The target is thioredoxin from an unclassified Hydrogenobaculum.

Target sequence: MFKDMIEVTDKDIYQKVMASDTPAILIVTSPDNPRNQEFYEAIAKYIKLYGDKIGFYYLDTTKNDSQQDFGLWAEPSILCFAETMEMDRYENPPTDEQLQASINRMLRIK

Starting nanobody, numbered sequentially along the chain: QVQLVESGGGLVQAGGSLRLSCAASGSIDNILNIGWYRQAPGKQRELVAAIRGDDRINYADSVKGRFTLSRDNAKNTVYLQMNSLKPEDTAVYYCNVFDERFYWGQGTQVTVSS

In silico complex, binder last:
Amino acid sequence: MFKDMIEVTDKDIYQKVMASDTPAILIVTSPDNPRNQEFYEAIAKYIKLYGDKIGFYYLDTTKNDSQQDFGLWAEPSILCFAETMEMDRYENPPTDEQLQASINRMLRIK
Amino acid sequence: QVQLVESGGGLVQAGGSLRLSCAASGSIDNILNIGWYRQAPGKQRELVAAIRGDDRINYADSVKGRFTLSRDNAKNTVYLQMNSLKPEDTAVYYCNVFDERFYWGQGTQVTVSS
Repeated sequence: MFKDMIEVTDKDIYQKVMASDTPAILIVTSPDNPRNQEFYEAIAKYIKLYGDKIGFYYLDTTKNDSQQDFGLWAEPSILCFAETMEMDRYENPPTDEQLQASINRMLRIK
Repeated sequence: QVQLVESGGGLVQAGGSLRLSCAASGSIDNILNIGWYRQAPGKQRELVAAIRGDDRINYADSVKGRFTLSRDNAKNTVYLQMNSLKPEDTAVYYCNVFDERFYWGQGTQVTVSS
């Protein structure tokens, strides 16, 4: 679905996005969602800039149920995690200013 | 199984204070995170404050300086002291525990009148 992101599933999502000391950005979507490209483009440069400090993951809602724990209103959604907490969420592609602010918060929680 | 009991919600005038509590019962030997999220009508659920197993505390920017999270490890209880309340703080507040699984309370309503 997103070639430079890591797929998570019901079996490992919480270990990777919640229990890890590494902050995480998660896209929750399905393969055929027409907005997938637009959401990916909003984060693509940040994968290159922060890929060694932040884990970038996706969850396929056609194969998993864990998305129900997040109470999402829309698909795709972007969730930002740090320090075993959800820090931010986006139901529309974030602007650069929004996503940079989220990343700054994620990297400052220690 | 873990059970979460929230209390302390209610109606308060702007500028007032409330103290929420969340008591966790059951087998909770390895809590990785415990805290509070809130959801206002028509809005998504958002983090308010949470404490890690190593006692590090994190607050949402919107509540910093006004809300204080504390923990009583002997009682497996967290408290959210909410001061200088604003109408924008009106929401259902949910206690949340992460211990390899999410556990959610039923929620407690906080209403801040202008």

The structures and binding effects described here may be plausible, but all are computed rather than measured.

## Trial 1: Arg52Gly

Arg52Gly removes a binder CDR2 side chain that forms salt bridges with the target's Asp21 and Glu83. When it comes to this mutation, predicted binding gets worse, and the starting design remains the parent sequence. The variant cannot be placed reliably on the target, but losing the charge that pairs with these acids is a likely cause.

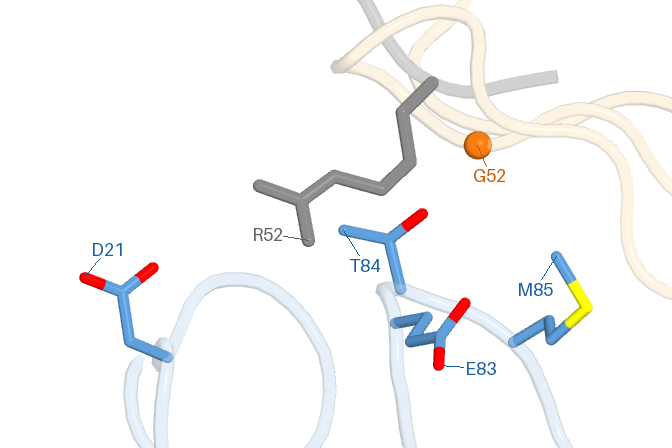
Arg52Gly, with the old side chain gray, the new residue orange, and target Asp21, Glu83, Thr84 and Met85 blue. The close-ups each come from a single predicted structure, whose polar contacts are dashed; some don't hold up in repeat predictions, and the text doesn't count them.

## Trial 2: Asn33Arg and Phe98Thr

Asn33Arg replaces a CDR1 residue hydrogen-bonded to target Thr84, while Phe98Thr removes a CDR3 ring resting on target Tyr14 and Met18. The variant's predicted affinity comes out behind that of the parent sequence. Its contacts are uncertain; arginine may crowd Thr84, or threonine may cover too little of the hydrophobic surface.

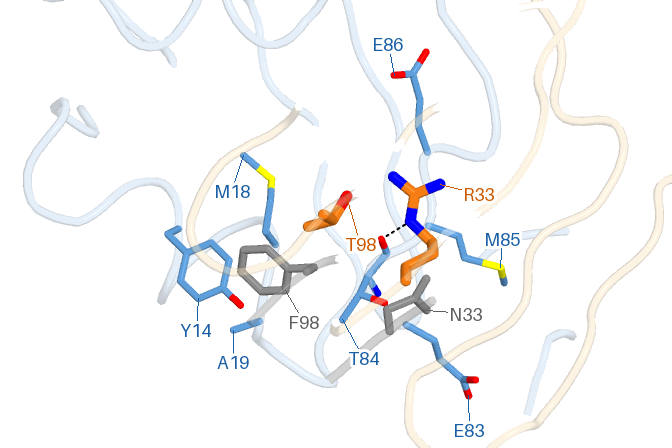
Asn33Arg and Phe98Thr near target Tyr14, Met18 and Thr84.

## Trial 3: Leu32Gln, Asn58Val and Phe98Trp

Leu32Gln changes a CDR1 residue grazing target Ala19 and Thr84, and Asn58Val a CDR2 residue lying against target Met85 and Ile109. Phe98Trp enlarges the ring on target Tyr14 and Met18. The binder bearing all three is expected to stick less well than the parent sequence. No dependable binding geometry emerges, and the mutations' effects cannot be separated.

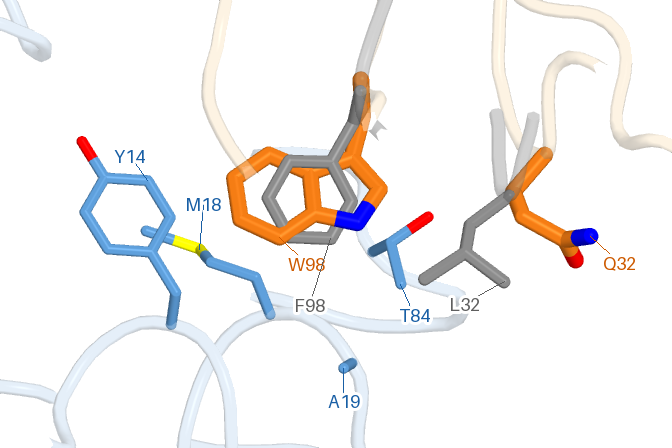
Phe98Trp and Leu32Gln beside target Tyr14, Met18, Ala19 and Thr84.

## Trial 4: Asn33Lys

Asn33Lys exchanges the amide that touches and hydrogen-bonds to target Thr84 for a long, charged side chain. Following this mutation, the modelled complex is less stable, so the parent sequence stands. Where the lysine settles is unclear, but together with the arginine variant it suggests that long, basic residues suit this site poorly.

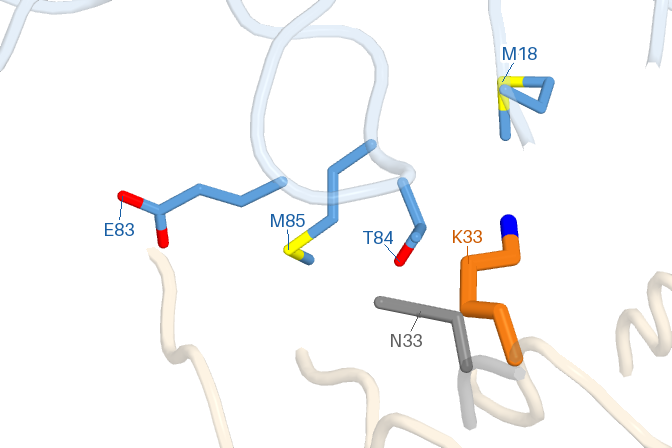
Asn33Lys with target Met18, Glu83, Thr84 and Met85.

## Trial 5: Phe98Leu, Asp99Ala and Phe102Thr

Phe98Leu and Phe102Thr remove CDR3 rings that both contact target Tyr14 and Met18, with Phe102 also reaching target Asp69 and Phe70. Asp99Ala replaces a residue with no steady partner. This variant's computed binding is stronger than that of the parent sequence, and all three mutations are carried forward.

Binder Leu98 sits against target Met18 and Thr84, the Ala99 backbone hydrogen-bonds to target Tyr14, and Thr102 only skims the surface. Binder Leu32 now settles onto target Tyr14, Ala19 and Thr84, while Arg52 loses its packing against target Glu83 but keeps that salt bridge. A less bulky CDR3 may let CDR1 approach more closely, though no single mutation can take the credit.

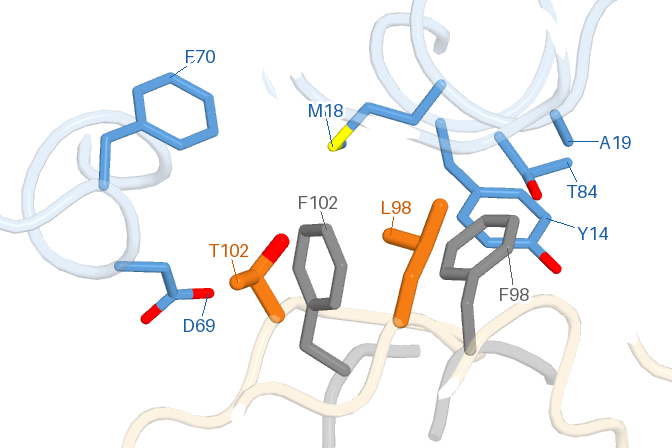
Phe102Thr and Phe98Leu among target Tyr14, Met18, Asp69, Phe70 and Thr84.

## Trial 6: Leu32Tyr, Arg52Tyr and Ala99Lys

Leu32Tyr enlarges the residue lying on target Tyr14, Ala19 and Thr84, and Arg52Tyr replaces a salt-bridge partner of target Glu83. Ala99Lys adds charge where the binder backbone bonds to Tyr14. Set against the new parent sequence, the predicted affinity falls far behind. Without a trustworthy structure, crowding at position 32 and the missing charge at 52 are only plausible explanations.

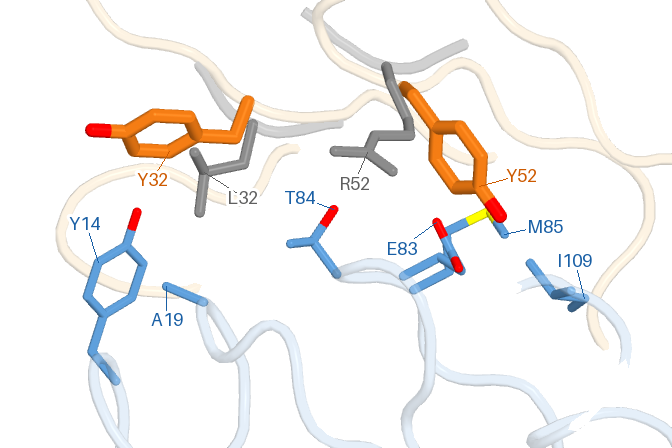
Arg52Tyr and Leu32Tyr near target Tyr14, Ala19, Glu83 and Thr84.

## Trial 7: Arg56Phe and Glu100Arg

Arg56Phe replaces a CDR2 residue that hydrogen-bonds to the backbone of target Lys110, and Glu100Arg reverses the charge of a CDR3 residue brushing target Tyr14. The binder carrying both is predicted to hold the target less well than the parent sequence does. Its placement is unresolved, but a phenyl ring cannot donate arginine's hydrogen bonds, which may contribute.

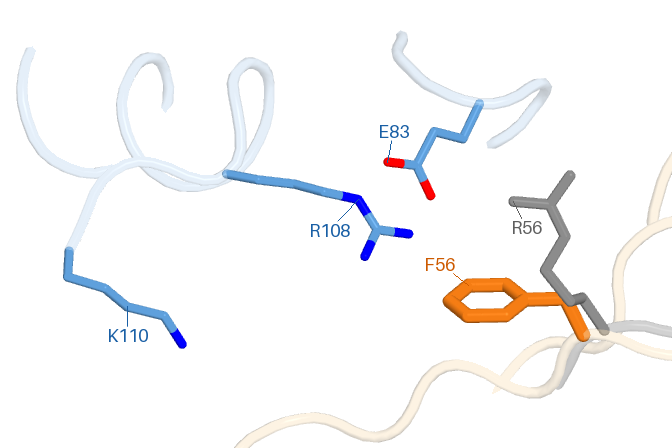
Arg56Phe beside target Glu83, Arg108 and Lys110.

## Trial 8: Leu32Phe

Leu32Phe puts a ring where the binder's leucine meets target Tyr14, Ala19 and Thr84. Introduced into the parent sequence, it produces a loss in predicted binding and is dropped. The new contacts cannot be read with confidence. Since both residues are hydrophobic, size or shape is probably the difficulty.

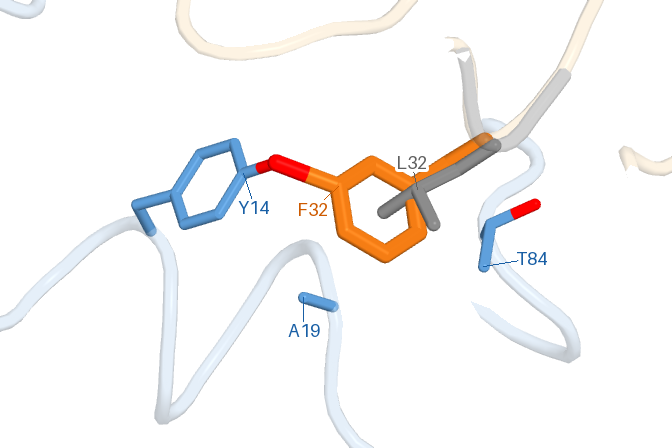
Leu32Phe with target Tyr14, Ala19 and Thr84.

## Trial 9: Arg56Lys and Asn58Gly

Arg56Lys changes the group bonded to the target's Lys110 backbone, and Asn58Gly deletes the side chain against target Met85 and Ile109. With this pair, computed binding gets much worse, and neither is kept. There is no reliable bound arrangement to inspect. Glycine may uncover Met85 and loosen CDR2, while lysine may miss the hydrogen bond.

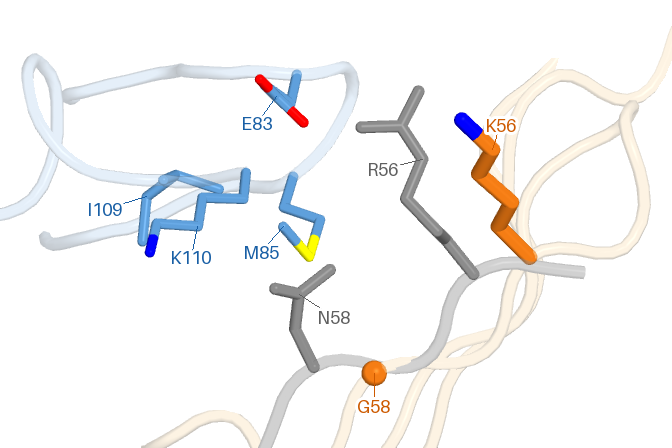
Asn58Gly and Arg56Lys near target Glu83, Met85, Ile109 and Lys110.

## Trial 10: Asn33Ser

Asn33Ser shortens the CDR1 side chain that leans on and hydrogen-bonds to target Thr84. The predicted affinity comes out far ahead of the parent sequence's, and Ser33 is carried forward.

The serine hydrogen-bonds to the backbone of Thr84. Elsewhere, binder Leu32 gains contact with target Met18, and binder Arg52 now lies against target Met85 and bonds to the Lys110 backbone. A small polar residue probably lets the surfaces sit closer, which would also fit the results with lysine and arginine here.

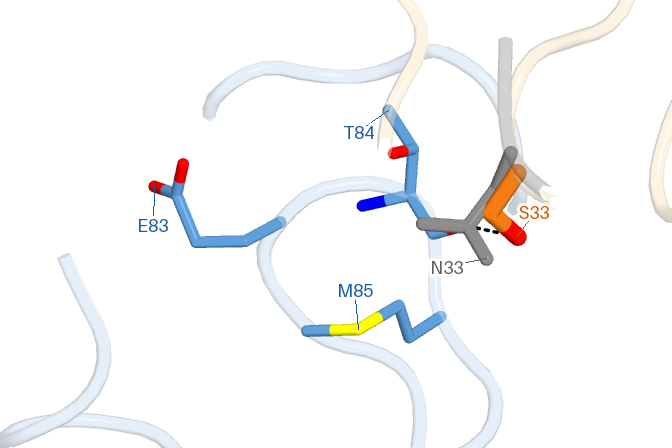
Asn33Ser beside target Glu83, Thr84 and Met85.

## Trial 11: Glu100Arg and Arg101Ser

Glu100Arg changes a CDR3 residue now resting on target Tyr14, and Arg101Ser replaces its neighbour, which forms a salt bridge with target Asp69. After these mutations, the modelled complex is much less stable than with the parent sequence. Arg100 still contacts Tyr14, and Ser101 touches Asp69 without pairing its charge. The lost salt bridge is the likelier cause, although it is not tested alone.

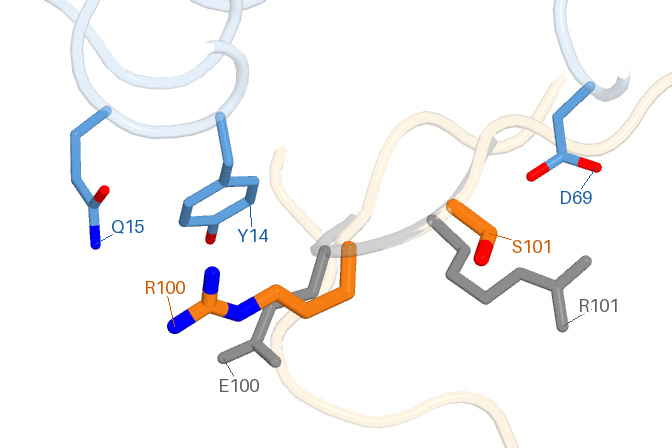
Glu100Arg and Arg101Ser with target Tyr14, Gln15 and Asp69.

## Trial 12: Arg56Lys

Arg56Lys, now on its own, replaces an arginine that pairs with target Glu83 and bonds to the Lys110 backbone. The variant's predicted binding is weaker than that of the parent sequence. Lysine scarcely reaches Glu83 and makes neither interaction. Binder Arg52 also loses its bond to Lys110, and Asn58 its contact with target Ile109. Positive charge alone seems insufficient; the site probably needs arginine's reach and broad hydrogen-bonding group.

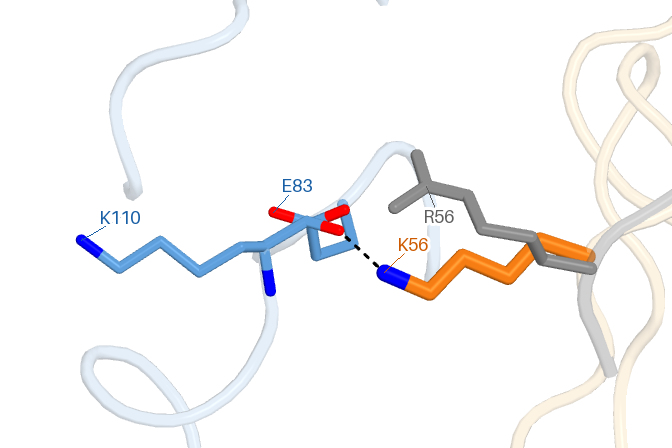
Arg56Lys near target Glu83 and Lys110.

## Trial 13: Leu32Ile

Leu32Ile moves the branch point of a binder residue that contacts target Tyr14, Met18, Ala19 and Thr84 and bonds to Thr84 through its own backbone. Placed in the parent sequence, it produces a large loss in computed binding. Isoleucine retains Tyr14 and Thr84 but loses Met18, Ala19 and the hydrogen bond. Binder Leu98 shifts from target Phe81 to Tyr14, and binder Glu100 loses its packing on Tyr14. Branching next to the backbone apparently disturbs the fit of both loops.

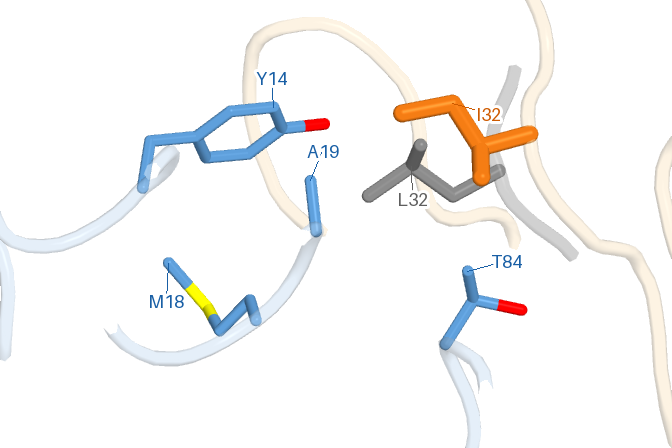
Leu32Ile among target Tyr14, Met18, Ala19 and Thr84.

## Trial 14: Asn30Gly and Glu100Lys

Asn30Gly removes a CDR1 side chain in glancing contact with target Tyr14, and Glu100Lys reverses the charge of a residue resting on the same tyrosine. For this pair, predicted binding gets better, and both mutations join the parent sequence.

The Gly30 backbone hydrogen-bonds to Tyr14, Lys100 keeps the packing there, and binder framework Asp61 gains a salt bridge with target Arg108. Glycine's flexibility may permit the new backbone bond, and lysine may suit this acidic target, but their contributions cannot be separated.

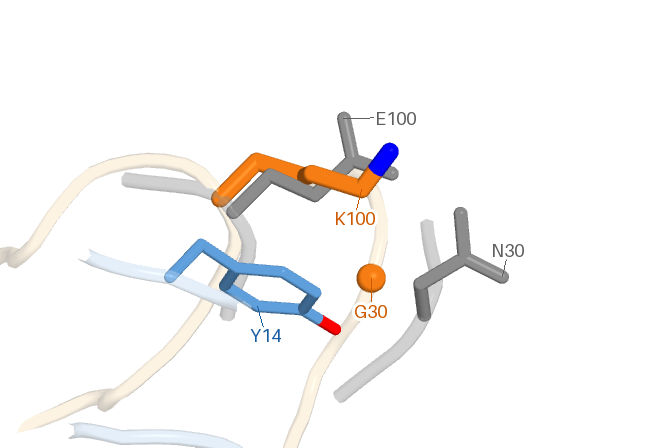
Glu100Lys and Asn30Gly around target Tyr14.

## Trial 15: Leu32Phe and Leu98Asn

Leu32Phe enlarges the leucine on target Tyr14, Met18, Ala19 and Thr84, while Leu98Asn puts an amide where leucine meets target Met18, Phe81, Thr84 and Met85. Compared with the parent sequence, the expected affinity comes out far behind. The variant has no well-defined position on the target. Phe32 is already disfavoured on its own, and asparagine probably adds the cost of burying a polar group against a largely hydrophobic patch.

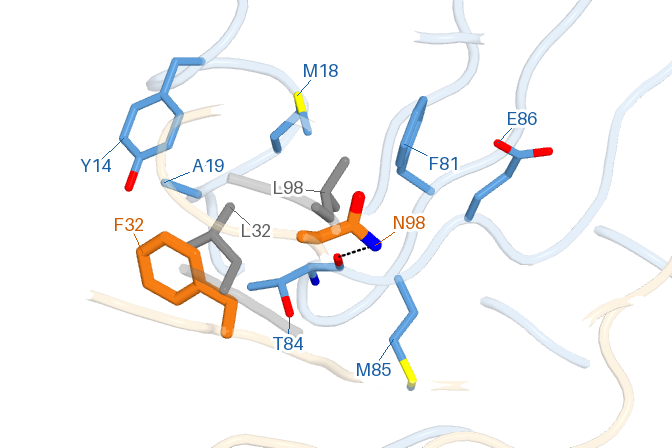
Leu32Phe and Leu98Asn with target Tyr14, Met18, Phe81, Thr84 and Met85.

## Trial 16: Leu32Ile and Leu98Val

Leu32Ile and Leu98Val put beta-branched residues in place of the same leucines, which share target Met18 and Thr84. The binder bearing them is predicted to stick far less well than the parent sequence, so both leucines stay.

Ile32 keeps its backbone bond this time but again loses Met18, and Val98 reaches only Met18. Binder Gly30 loses its bond to target Tyr14, Ser33 gains packing against target Thr84, and Thr102 trades packing for a backbone bond to target Asp69. Valine seems too short to span the patch, though isoleucine alone could account for much of the loss.

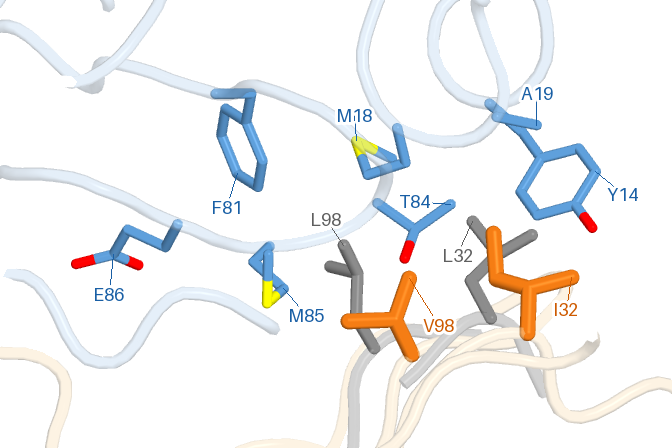
Leu32Ile and Leu98Val beside target Tyr14, Met18, Ala19, Phe81 and Thr84.

## The resulting design

The best design is that of trial 14, carrying Asn30Gly, Asn33Ser, Phe98Leu, Asp99Ala, Glu100Lys and Phe102Thr. It is predicted to bind far better than the starting nanobody, and its interface is modelled with confidence.

Final sequence: QVQLVESGGGLVQAGGSLRLSCAASGSIDGILSIGWYRQAPGKQRELVAAIRGDDRINYADSVKGRFTLSRDNAKNTVYLQMNSLKPEDTAVYYCNVLAKRTYWGQGTQVTVSS

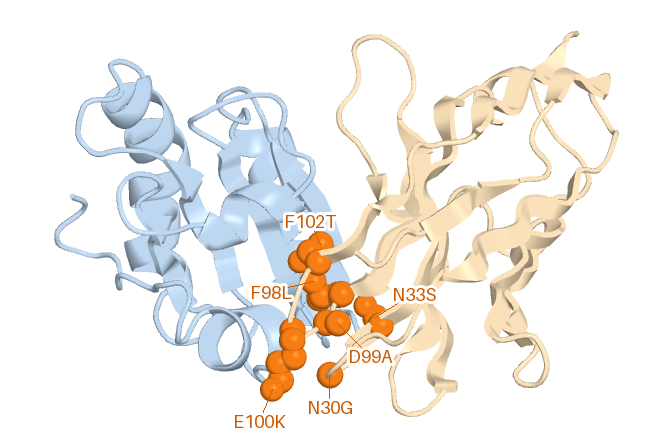
The whole final complex, with the target pale blue, the binder pale orange and the side chains that differ from the start as orange spheres.

## What this target wants

The predictions favor leucines at binder positions 32 and 98, together covering target Tyr14, Met18, Ala19, Phe81, Thr84 and Met85. Beside them, they favor a small hydrogen-bonding residue at 33, with serine reaching the target's Thr84 backbone.

Around this core, they favor arginines at binder positions 52 and 56 for target Glu83 and the Lys110 backbone, and probably at 101 for target Asp69. Binder Asn58 is best left against target Met85 and Ile109, although it is changed only in combinations. Support for binder Gly30, Ala99, Lys100 and Thr102, as for Leu98, also comes only from combined mutations. Framework Tyr37 and Trp104, both untested, bond to the backbones of target Glu86 and Phe70 respectively.

The predictions disfavor aromatic or beta-branched residues at binder position 32, long basic residues at 33, and loss of the CDR2 arginines. Variants with polar, shorter or bulkier residues at 98 also fall behind. Even conservative swaps such as Leu32Ile and Arg56Lys cost predicted binding, so side-chain shape appears to matter here along with hydrophobicity and charge.